Designing an antibody Fv against a Mesorhizobium ArsR regulator

The binder covers an arginine-rich stretch of strand and loop, along with parts of the neighbouring helices, on an ArsR family transcriptional regulator from Mesorhizobium. All structures and binding outcomes here are computed predictions, and none has been measured.

Target: MNLSQLSSDLDKAFASLADPTRRAILERLTHEGEVAVGELAERFPTSLTAVIKHIDVLCDAGLVRRTRRGRNVCCSLVPAPMAEAKAWLERNLAFWNSSFDRLGEIVDGDKE

Starting design: VH: EVQLQQSGPELEKPGASVKISCKASGYTIDDYYMNWVKQSNGKSLEWIGNILFEDGSTSYNQKFKGRATLTVDKSSSTAYMQLKSLTSEDSAVYYCARDTLVSLAMEYWGQGTTLTVSS VL: DIQMTQSPASLSASVGETVTITCRASKNIDNNLAWYQQKQGKSPQLLVYNAKKLAEGVPSRFSGSGSGTQFSLKINSLQPEDFGSYYCQHDSSEPFTFGGGTKLEIK

Modelled complex:
Amino acid sequence: MNLSQLSSDLDKAFASLADPTRRAILERLTHEGEVAVGELAERFPTSLTAVIKHIDVLCDAGLVRRTRRGRNVCCSLVPAPMAEAKAWLERNLAFWNSSFDRLGEIVDGDKE
Amino acid sequence: EVQLQQSGPELEKPGASVKISCKASGYTIDDYYMNWVKQSNGKSLEWIGNILFEDGSTSYNQKFKGRATLTVDKSSSTAYMQLKSLTSEDSAVYYCARDTLVSLAMEYWGQGTTLTVSS
Amino acid sequence: DIQMTQSPASLSASVGETVTITCRASKNIDNNLAWYQQKQGKSPQLLVYNAKKLAEGVPSRFSGSGSGTQFSLKINSLQPEDFGSYYCQHDSSEPFTFGGGTKLEIK
């Protein structure tokens, strides 16, 4: 995967997360695993059509996979792209913490 | 915006085969079944079978098994139904119809393809 | 195969009347039933799925009811555009059979 593709994948992931309904969908999938589209639609005040569009966005971002199970289509999380978004956030947070810790060590070390 | 466009009318002789196409547009095709339905005499509806675009898996009404073959070409978003060993009882209008993500009910239908089988 | 018995086969009614079409399954199909409308020379159109849920864009004067083996489609306050043929279909187990149809005609 080249750097351009990796940046595009991160862009899609973060853009898909910039919606409270889509975040709520992801949270349910995290806790419940695989959930039918119809069950998801019943949990939200939005229409079935609107829920399907949210799922389309999440699937295009690579965060959600659909699986046909007879009369139902079910959704589940795809771990890898979410892990990359998480890793990006953690690297930046760790950078800040590490920089402050190193500053503290320098100050404390000088006192002896 | 969802559209199912079927190939045009067919005229065939008994014993021949026919292949009807159904081109899908306006949606992501992978997770939907494409159904095929026969309508005889402008009234009787019979389910022929369905096919899932994602993996090409099929189910058939036993009445048509062995004579009907369903296939898909994902690159062109097109489903096909081939019907072999035609008889005059195969003269009918044939529809493709896409289901939903929440039921197997057929939400969008093609315009129909008229097949005439005559000696 | 599950047989779908639809009645009546034909029905005459006036604009403004309320009509009910019934469908009986030979086996329990839970709520796995759809209703379709077909106008002369047109493809069928989905009205109701899962026995009671209206398809997108279907007017609220249509309602589906029933579960198990007995199902109904009710059309309140008929409009000129409601005349045509109506079909039920189950999707419980293959093959997904249709009822014989009901032709709704203007009186």
């Amino acid at each position: 995967m080249n750097l351009s593709q990796l940046s595009s994948d991160l862009d899609k992931a973060f853009a898909s997360l910039a919606d409270p309904t889509r975040r709520a969908i992801l949270e349910r999938l995290t806790h419940e695993g695989e959930v039918a589209v119809g069950e998801l639609a019943e949990r939200f005040p939005t229409s079935l059509t609107a829920v399907i569009k949210h799922i389309d966005v999440l699937c295009d971002a690579g965060l959600v996979r659909r699986t046909r199970r007879g009369r139902n289509v079910c959704c589940s999380l795809v771990p890898a792209p979410m892990a990359e978004a998480k890793a990006w956030l953690e690297r930046n947070l760790a950078f800040w913490n590490s920089s402050f810790d190193r500053l503290g060590e320098i100050v404390d070390g000088d006192k002896e | 915006e969802v559209q199912l466009q079927q190939s045009g009318p067919e005229l065939e002789k008994p014993g021949a085969s026919v292949k009807i196409s159904c081109k899908a547009s306006g949606y992501t095709i992978d997770d939907y079944y494409m159904n095929w339905v026969k309508q005889s005499n402008g009234k009787s509806l019979e389910w022929i079978g369905n096919i899932l675009f994602e993996d090409g898996s099929t189910s058939y009404n036993q009445k048509f098994k062995g004579r009907a073959t369903l296939t898909v070409d994902k690159s062109s978003s097109t489903a096909y139904m081939q019907l072999k060993s035609l008889t005059s009882e195969d003269s009918a209008v044939y529809y493709c119809a896409r289901d939903t993500l929440v039921s197997l009910a057929m939400e969008y239908w093609g315009q129909g393809t008229t097949l005439t089988v005559s000696s | 195969d599950i047989q779908m018995t639809q009645s009546p086969a034909s029905l005459s009614a006036s604009v403004g009347e309320t009509v009910t079409i019934t469908c009986r399954a030979s086996k329990n199909i839970d709520n796995n039933l759809a209703w379709y409308q077909q106008k002369q020379g047109k493809s069928p159109q989905l009205l109701v799925y899962n026995a009671k849920k209206l398809a997108e864009g279907v007017p609220s004067r249509f309602s589906g009811s029933g579960s198990g083996t007995q199902f109904s489609l009710k059309i309140n306050s008929l409009q000129p555009e409601d005349f045509g043929s109506y079909y039920c279909q189950h999707d419980s187990s293959e093959p997904f059979t249709f009822g014989g149809g009901t032709k709704l005609e203007i009186k």

Binder residues are marked HC (heavy chain) or LC (light chain), and unmarked residues belong to the target. Numbering is sequential along each chain and follows no antibody scheme. Each design is made from and compared with the baseline, the best design so far.

1. What do HC Y32G and HC L52F do to the starting design? They are predicted to be very harmful. Originally HC L52 rests against R68 and HC Y32 grazes it; afterwards the binder cannot be placed reliably. Glycine may loosen its loop, or phenylalanine may crowd R68.

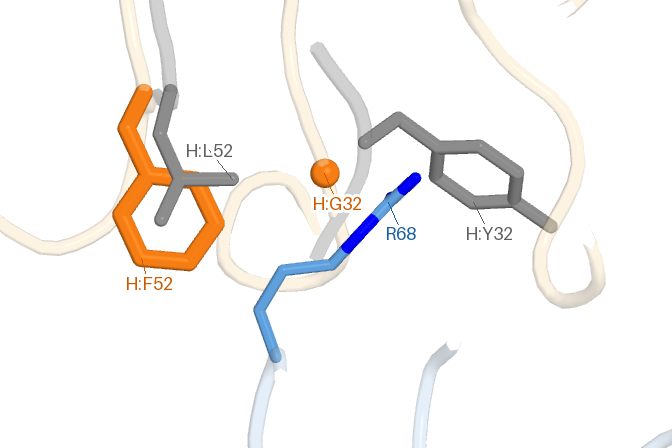
HC L52F and HC Y32G beside R68, with old side chains gray, new ones orange and target residues blue. Here and below, any dashes link polar atoms that lie close in one sampled model; the text counts only contacts that most of the models share.

2. How do HC D30T, HC D31Y and LC A55Q fare? They are predicted to be harmless but bring no gain, so the baseline stays. HC Y31 gives up the aspartate's salt bridge to R66, yet still lies against that residue and hydrogen bonds to R68 through its own backbone. This suggests the salt bridge is dispensable. The other two positions make no lasting contact before or after.

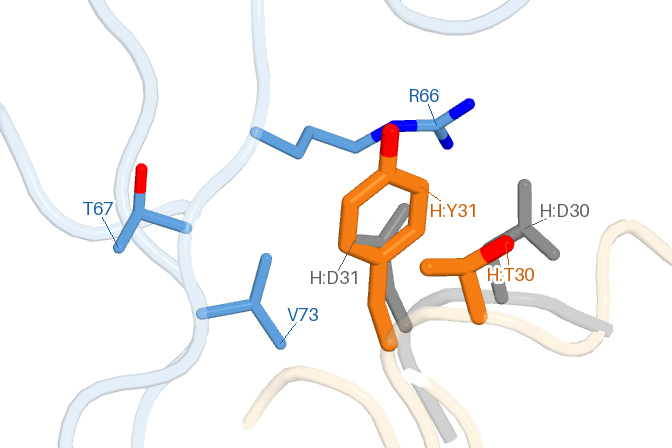
HC D31Y and HC D30T with R66, T67 and V73.

3. What about HC T28Q with LC N32Y? This is a better predicted binder and becomes the baseline. HC T28 only brushes R66, whereas the longer glutamine hydrogen bonds to it. LC Y32 loses the asparagine's hydrogen bond to R71 but stays against it, and an aromatic ring generally suits arginine's flat end. Either mutation could supply the gain.

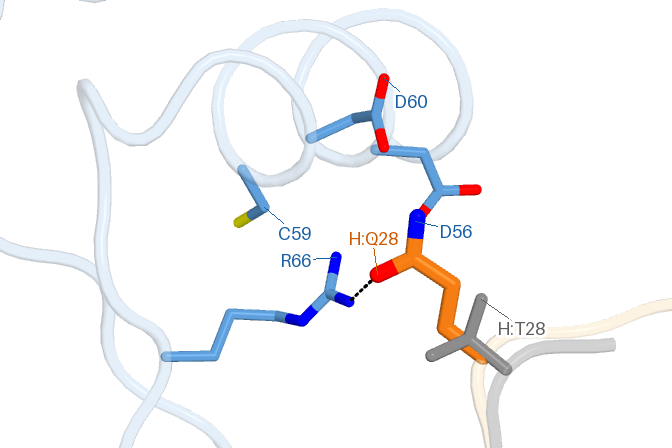
HC T28Q with D56, C59, D60 and R66.

4. What follows from HC L101R and HC L104S? They are expected to hurt badly. In the baseline, HC L101 nestles among V37, I52 and V73, and HC L104 leans on R71. The mutant has no dependable pose. Arginine plausibly fits poorly in a hydrophobic patch beside the positive R66, while serine offers R71 less surface.

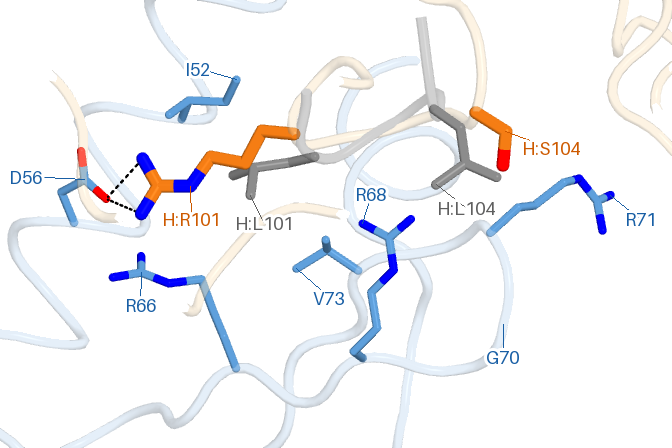
HC L101R and HC L104S with I52, R66, R71 and V73.

5. How does HC D31Y do alongside HC L101D? The pair is predicted to be helpful and is carried forward. HC D101 keeps the leucine's contacts, including a backbone-to-backbone hydrogen bond with V73, and forms a salt bridge to R66 as HC position 31 loses its own. Elsewhere, HC Y32 meets V73, HC S103 pairs backbones with R71, and HC V102 leaves G38. Since design 2 includes HC D31Y without benefit, the new aspartate is the likelier cause, though it is not tested alone.

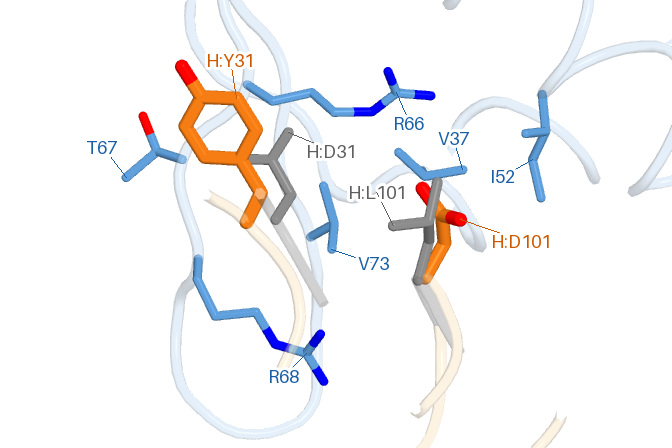
HC L101D and HC D31Y with V37, I52, R66, R68 and V73.

6. What happens with HC Y31T, HC V102T and LC D91Q? The result is a far poorer predicted binder, with no trustworthy placement. Beforehand, HC Y31 lies against R66, HC V102 touches L48, and LC D91 forms a salt bridge with R71. Removing that charge or putting a hydroxyl beside the hydrophobic L48 could each be costly.

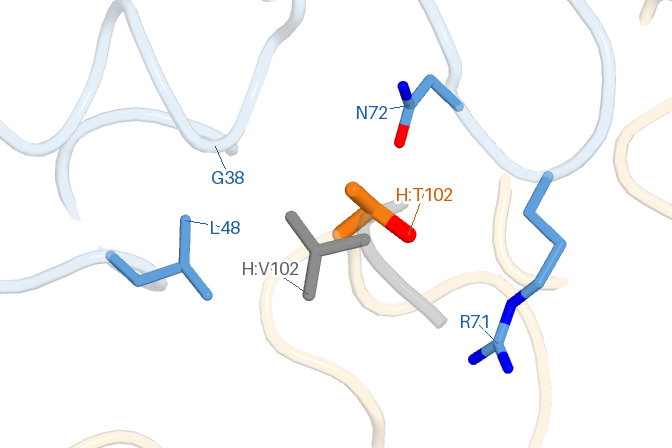
HC V102T with G38, L48, R71 and N72.

7. Where do HC Y33G and LC S92L lead? They are predicted to be severely harmful. The baseline sets the HC Y33 ring against R68 and bonds the LC S92 backbone to R71, but the mutant's pose is uncertain. A backbone bond can survive a side-chain swap, so the missing ring seems the likelier problem.

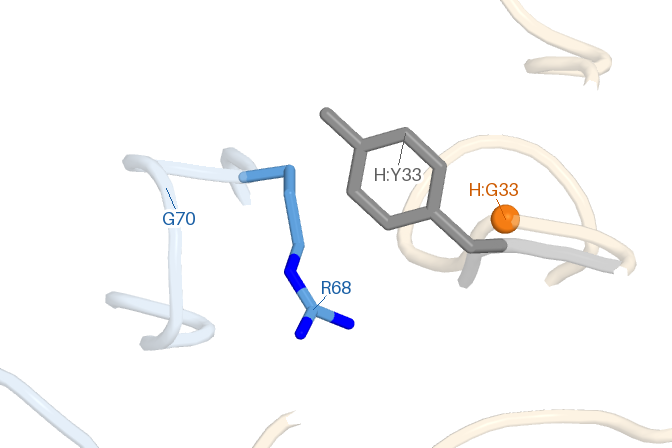
HC Y33G, overlaid on the baseline pose, with R68 and G70.

8. What comes of HC Y31S, HC F53P and LC S92R? Together they are expected to help, and they enter the baseline. The small HC S31 keeps the contacts with R66 and R68, adds a hydrogen bond to the R66 backbone and touches T67. HC E54 gains a hydrogen bond to the R68 backbone and the HC S103 backbone gains one to R68, while HC Y32 leaves V73. HC position 53 makes no steady contact either way, though proline may reshape its loop. LC R92 keeps the backbone bond to R71 despite bringing like charges close. No single mutation can be credited.

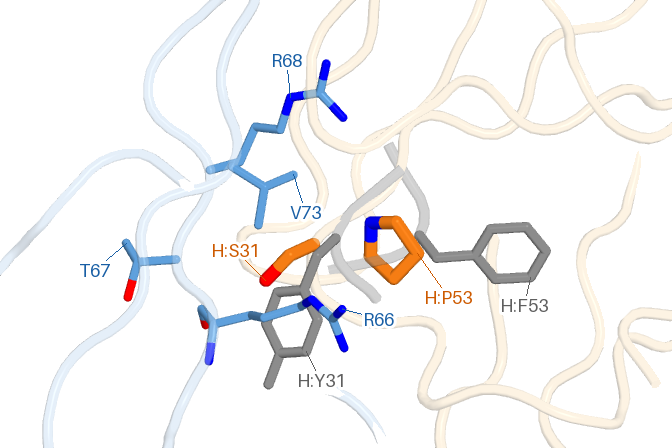
HC Y31S and HC F53P with R66, T67, R68 and V73.

9. How do HC L104I, LC D91N and LC R92T compare? They give a poorer predicted binder. HC I104 still touches R71, and both LC positions keep their backbone bonds to it. LC T92 removes the like-charge pairing, but LC N91 turns a salt bridge into a neutral hydrogen bond, which may outweigh that relief.

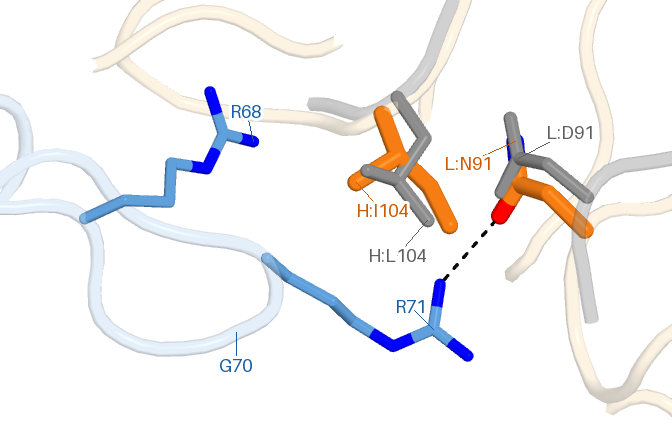
HC L104I and LC D91N with R68, G70 and R71.

10. What if HC S31Y is paired with HC Y32I? This is expected to hurt greatly. Both baseline side chains hydrogen bond to R66, the serine to its backbone, and no convincing complex emerges without them. Designs 2 and 5 tolerate HC Y31, so suspicion falls more on the isoleucine, although the surrounding sequence has changed.

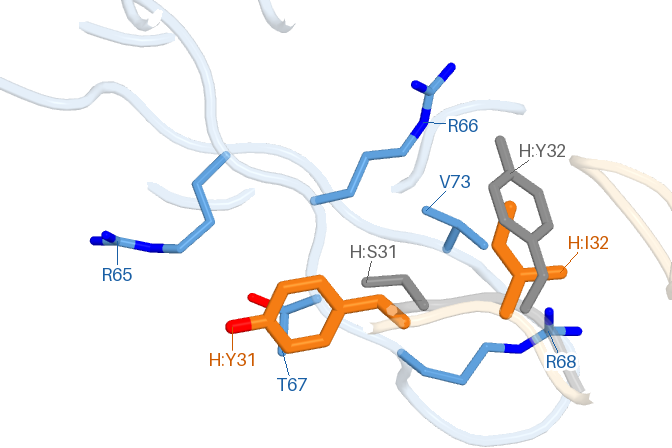
HC S31Y and HC Y32I, overlaid on the baseline pose, with R66, T67 and R68.

11. What is the effect of HC S31D, HC D101E and HC L104K? They are predicted to be highly harmful. They alter two partners of R66 and the leucine against R71, leaving no reliable pose to inspect. Lysine may repel R71, and glutamate may be too long for the space that HC D101 fills.

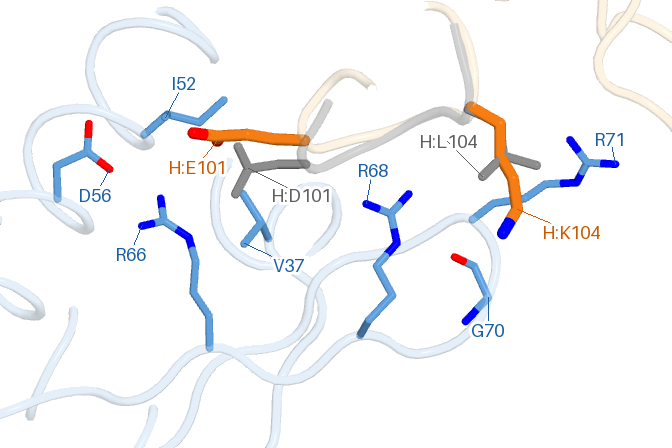
HC D101E and HC L104K, overlaid on the baseline pose, with V37, I52, R66 and R71.

12. How does the binder take HC E54L, HC V102Q and LC Y32K? It becomes a much poorer predicted binder. In the baseline, HC E54 bonds to the R68 backbone, HC V102 meets L48, and LC Y32 flanks R71. The new contacts cannot be read with confidence, but leucine's side chain cannot hydrogen bond, glutamine is a polar partner for L48, and lysine may repel R71.

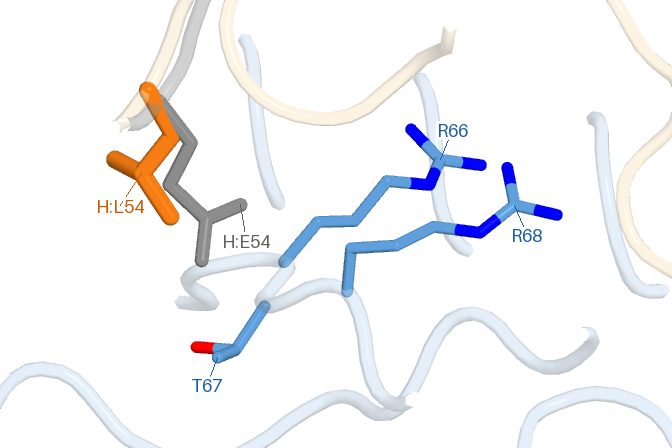
HC E54L, overlaid on the baseline pose, with R66, T67 and R68.

13. What do HC D101F and LC E56L bring? They are expected to hurt considerably. Phenylalanine keeps the hydrophobic contacts and the V73 backbone bond, but merely touches R66 where aspartate forms a salt bridge. LC L56 loses the glutamate's hydrogen bond to T49 and hardly reaches it. Nonpolar bulk apparently cannot replace these polar links.

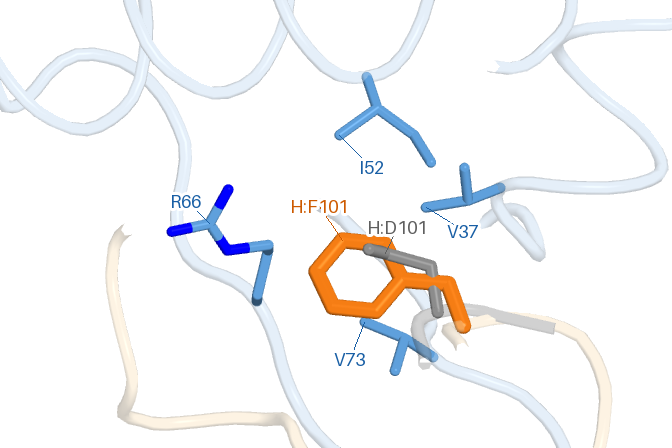
HC D101F with V37, I52, R66 and V73.

14. And HC D101W with LC Y49R? This pair is predicted to be very harmful. Tryptophan additionally reaches I55 but forfeits the R66 salt bridge, while LC position 49, in the framework, loses its faint touch on L48. HC Q28 gains contacts with D56 and R66, yet HC S31 and HC Y32 lose their hydrogen bonds to R66, and LC E56 sits less closely on T49. The large ring may disturb the arrangement around R66.

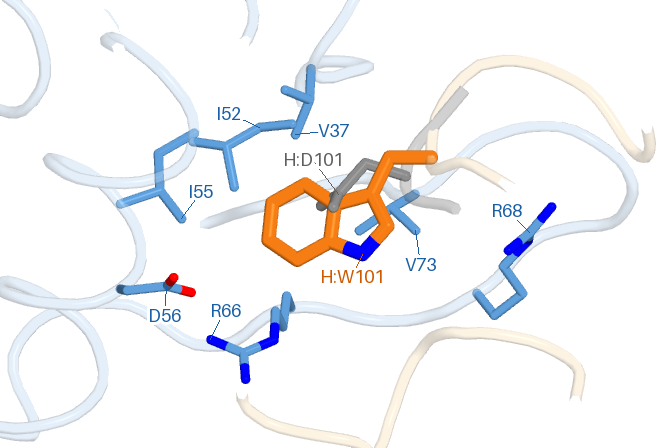
HC D101W with V37, I52, I55, R66 and V73.

15. What results from HC D101E and HC L104A? The design is a poorer predicted binder. Glutamate retains the contacts with V37, I52 and V73 but misses the R66 salt bridge, which suggests that length matters as well as charge. Alanine scarcely reaches R71, and a new contact between HC Y32 and V73 does not appear to compensate.

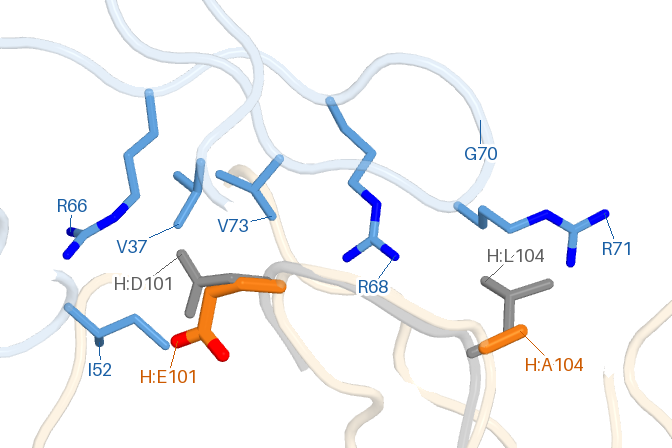
HC D101E and HC L104A with V37, I52, R66, R71 and V73.

16. How do HC Y33D and LC Y32W turn out? They are expected to hurt severely. The two baseline tyrosines lie against R68 and R71 respectively, and the mutant finds no clear pose. A negative charge may be no substitute for a ring at R68, or tryptophan may be too large beside R71.

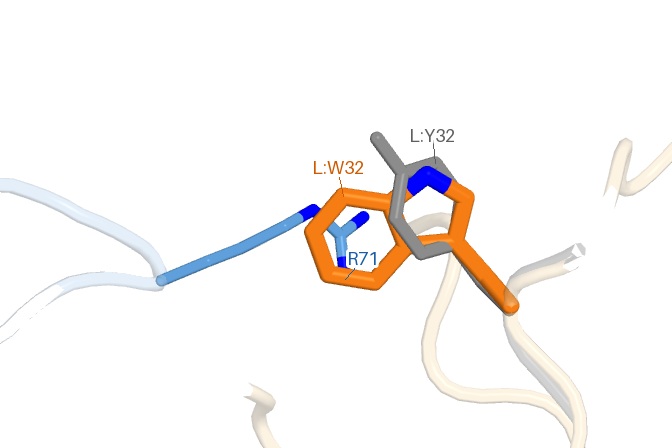
LC Y32W, overlaid on the baseline pose, with R71.

17. What changes with HC T100K and LC D91N? They make a far poorer predicted binder, whose placement is unresolved. In the baseline, the HC T100 backbone bonds to R68 and LC D91 balances the charge of R71. Design 9 keeps its pose with LC N91, so lysine near these arginines probably adds to the damage.

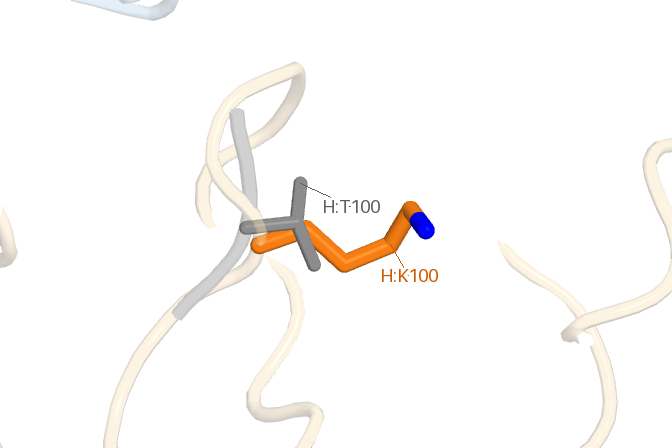
HC T100K, overlaid on the baseline pose, with no target residue near enough to draw.

18. What do HC S31D, HC E54K and HC D101E do together? They are predicted to be strongly harmful. The original side chains bond to the R66 and R68 backbones and form the R66 salt bridge; their replacements yield no credible complex. Lysine may be repelled here, but design 11 shares the other two mutations and also fares badly, so the cause stays open.

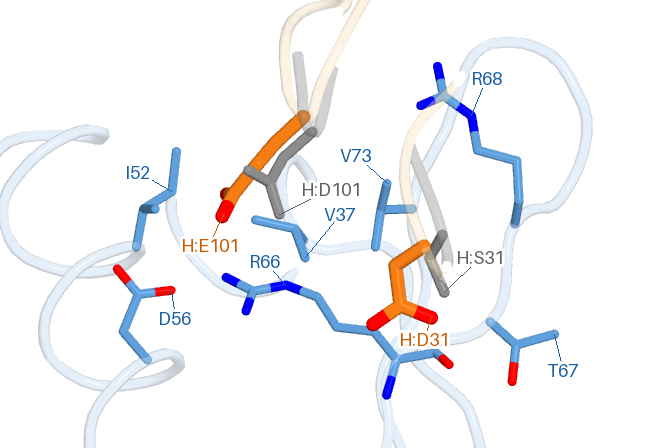
HC D101E and HC S31D, overlaid on the baseline pose, with I52, R66, T67, R68 and V73.

Design 8 is the best overall, a far better predicted binder than the start, with a confidently modelled interface. Relative to the start, it carries HC T28Q, HC D31S, HC F53P, HC L101D, LC N32Y and LC S92R.

Final design: VH: EVQLQQSGPELEKPGASVKISCKASGYQIDSYYMNWVKQSNGKSLEWIGNILPEDGSTSYNQKFKGRATLTVDKSSSTAYMQLKSLTSEDSAVYYCARDTDVSLAMEYWGQGTTLTVSS VL: DIQMTQSPASLSASVGETVTITCRASKNIDNYLAWYQQKQGKSPQLLVYNAKKLAEGVPSRFSGSGSGTQFSLKINSLQPEDFGSYYCQHDRSEPFTFGGGTKLEIK

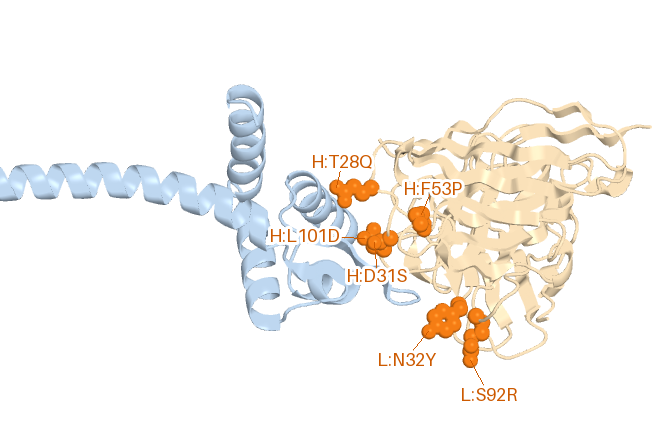
The whole final complex, with the target pale blue, the binder pale orange and side chains that differ from the start as orange spheres.

The predictions favor a binder that gives each of R66, R68 and R71 an acidic partner and a tyrosine to rest against. These are HC D101 and HC Y32 for R66, HC D99 and HC Y33 for R68, and LC D91 and LC Y32 for R71. At HC position 101 they prefer aspartate, which pairs with R66 while fitting against V37, I52 and V73.

They also favor a small hydrogen-bonding side chain at HC S31, glutamates at HC E54 and LC E56 to bond with the R68 backbone and T49, and aliphatic side chains at HC L52, HC V102 and HC L104. Backbone hydrogen bonds from HC T100, HC D101 and HC S103 hold the third HC binding loop along the target.

Because the mutations come in groups, the warnings are inferences. The predictions argue against removing the interface tyrosines, neutralizing LC D91, enlarging HC D101, shrinking HC L104 or adding positive charge near the arginines, with LC R92 a tolerated exception.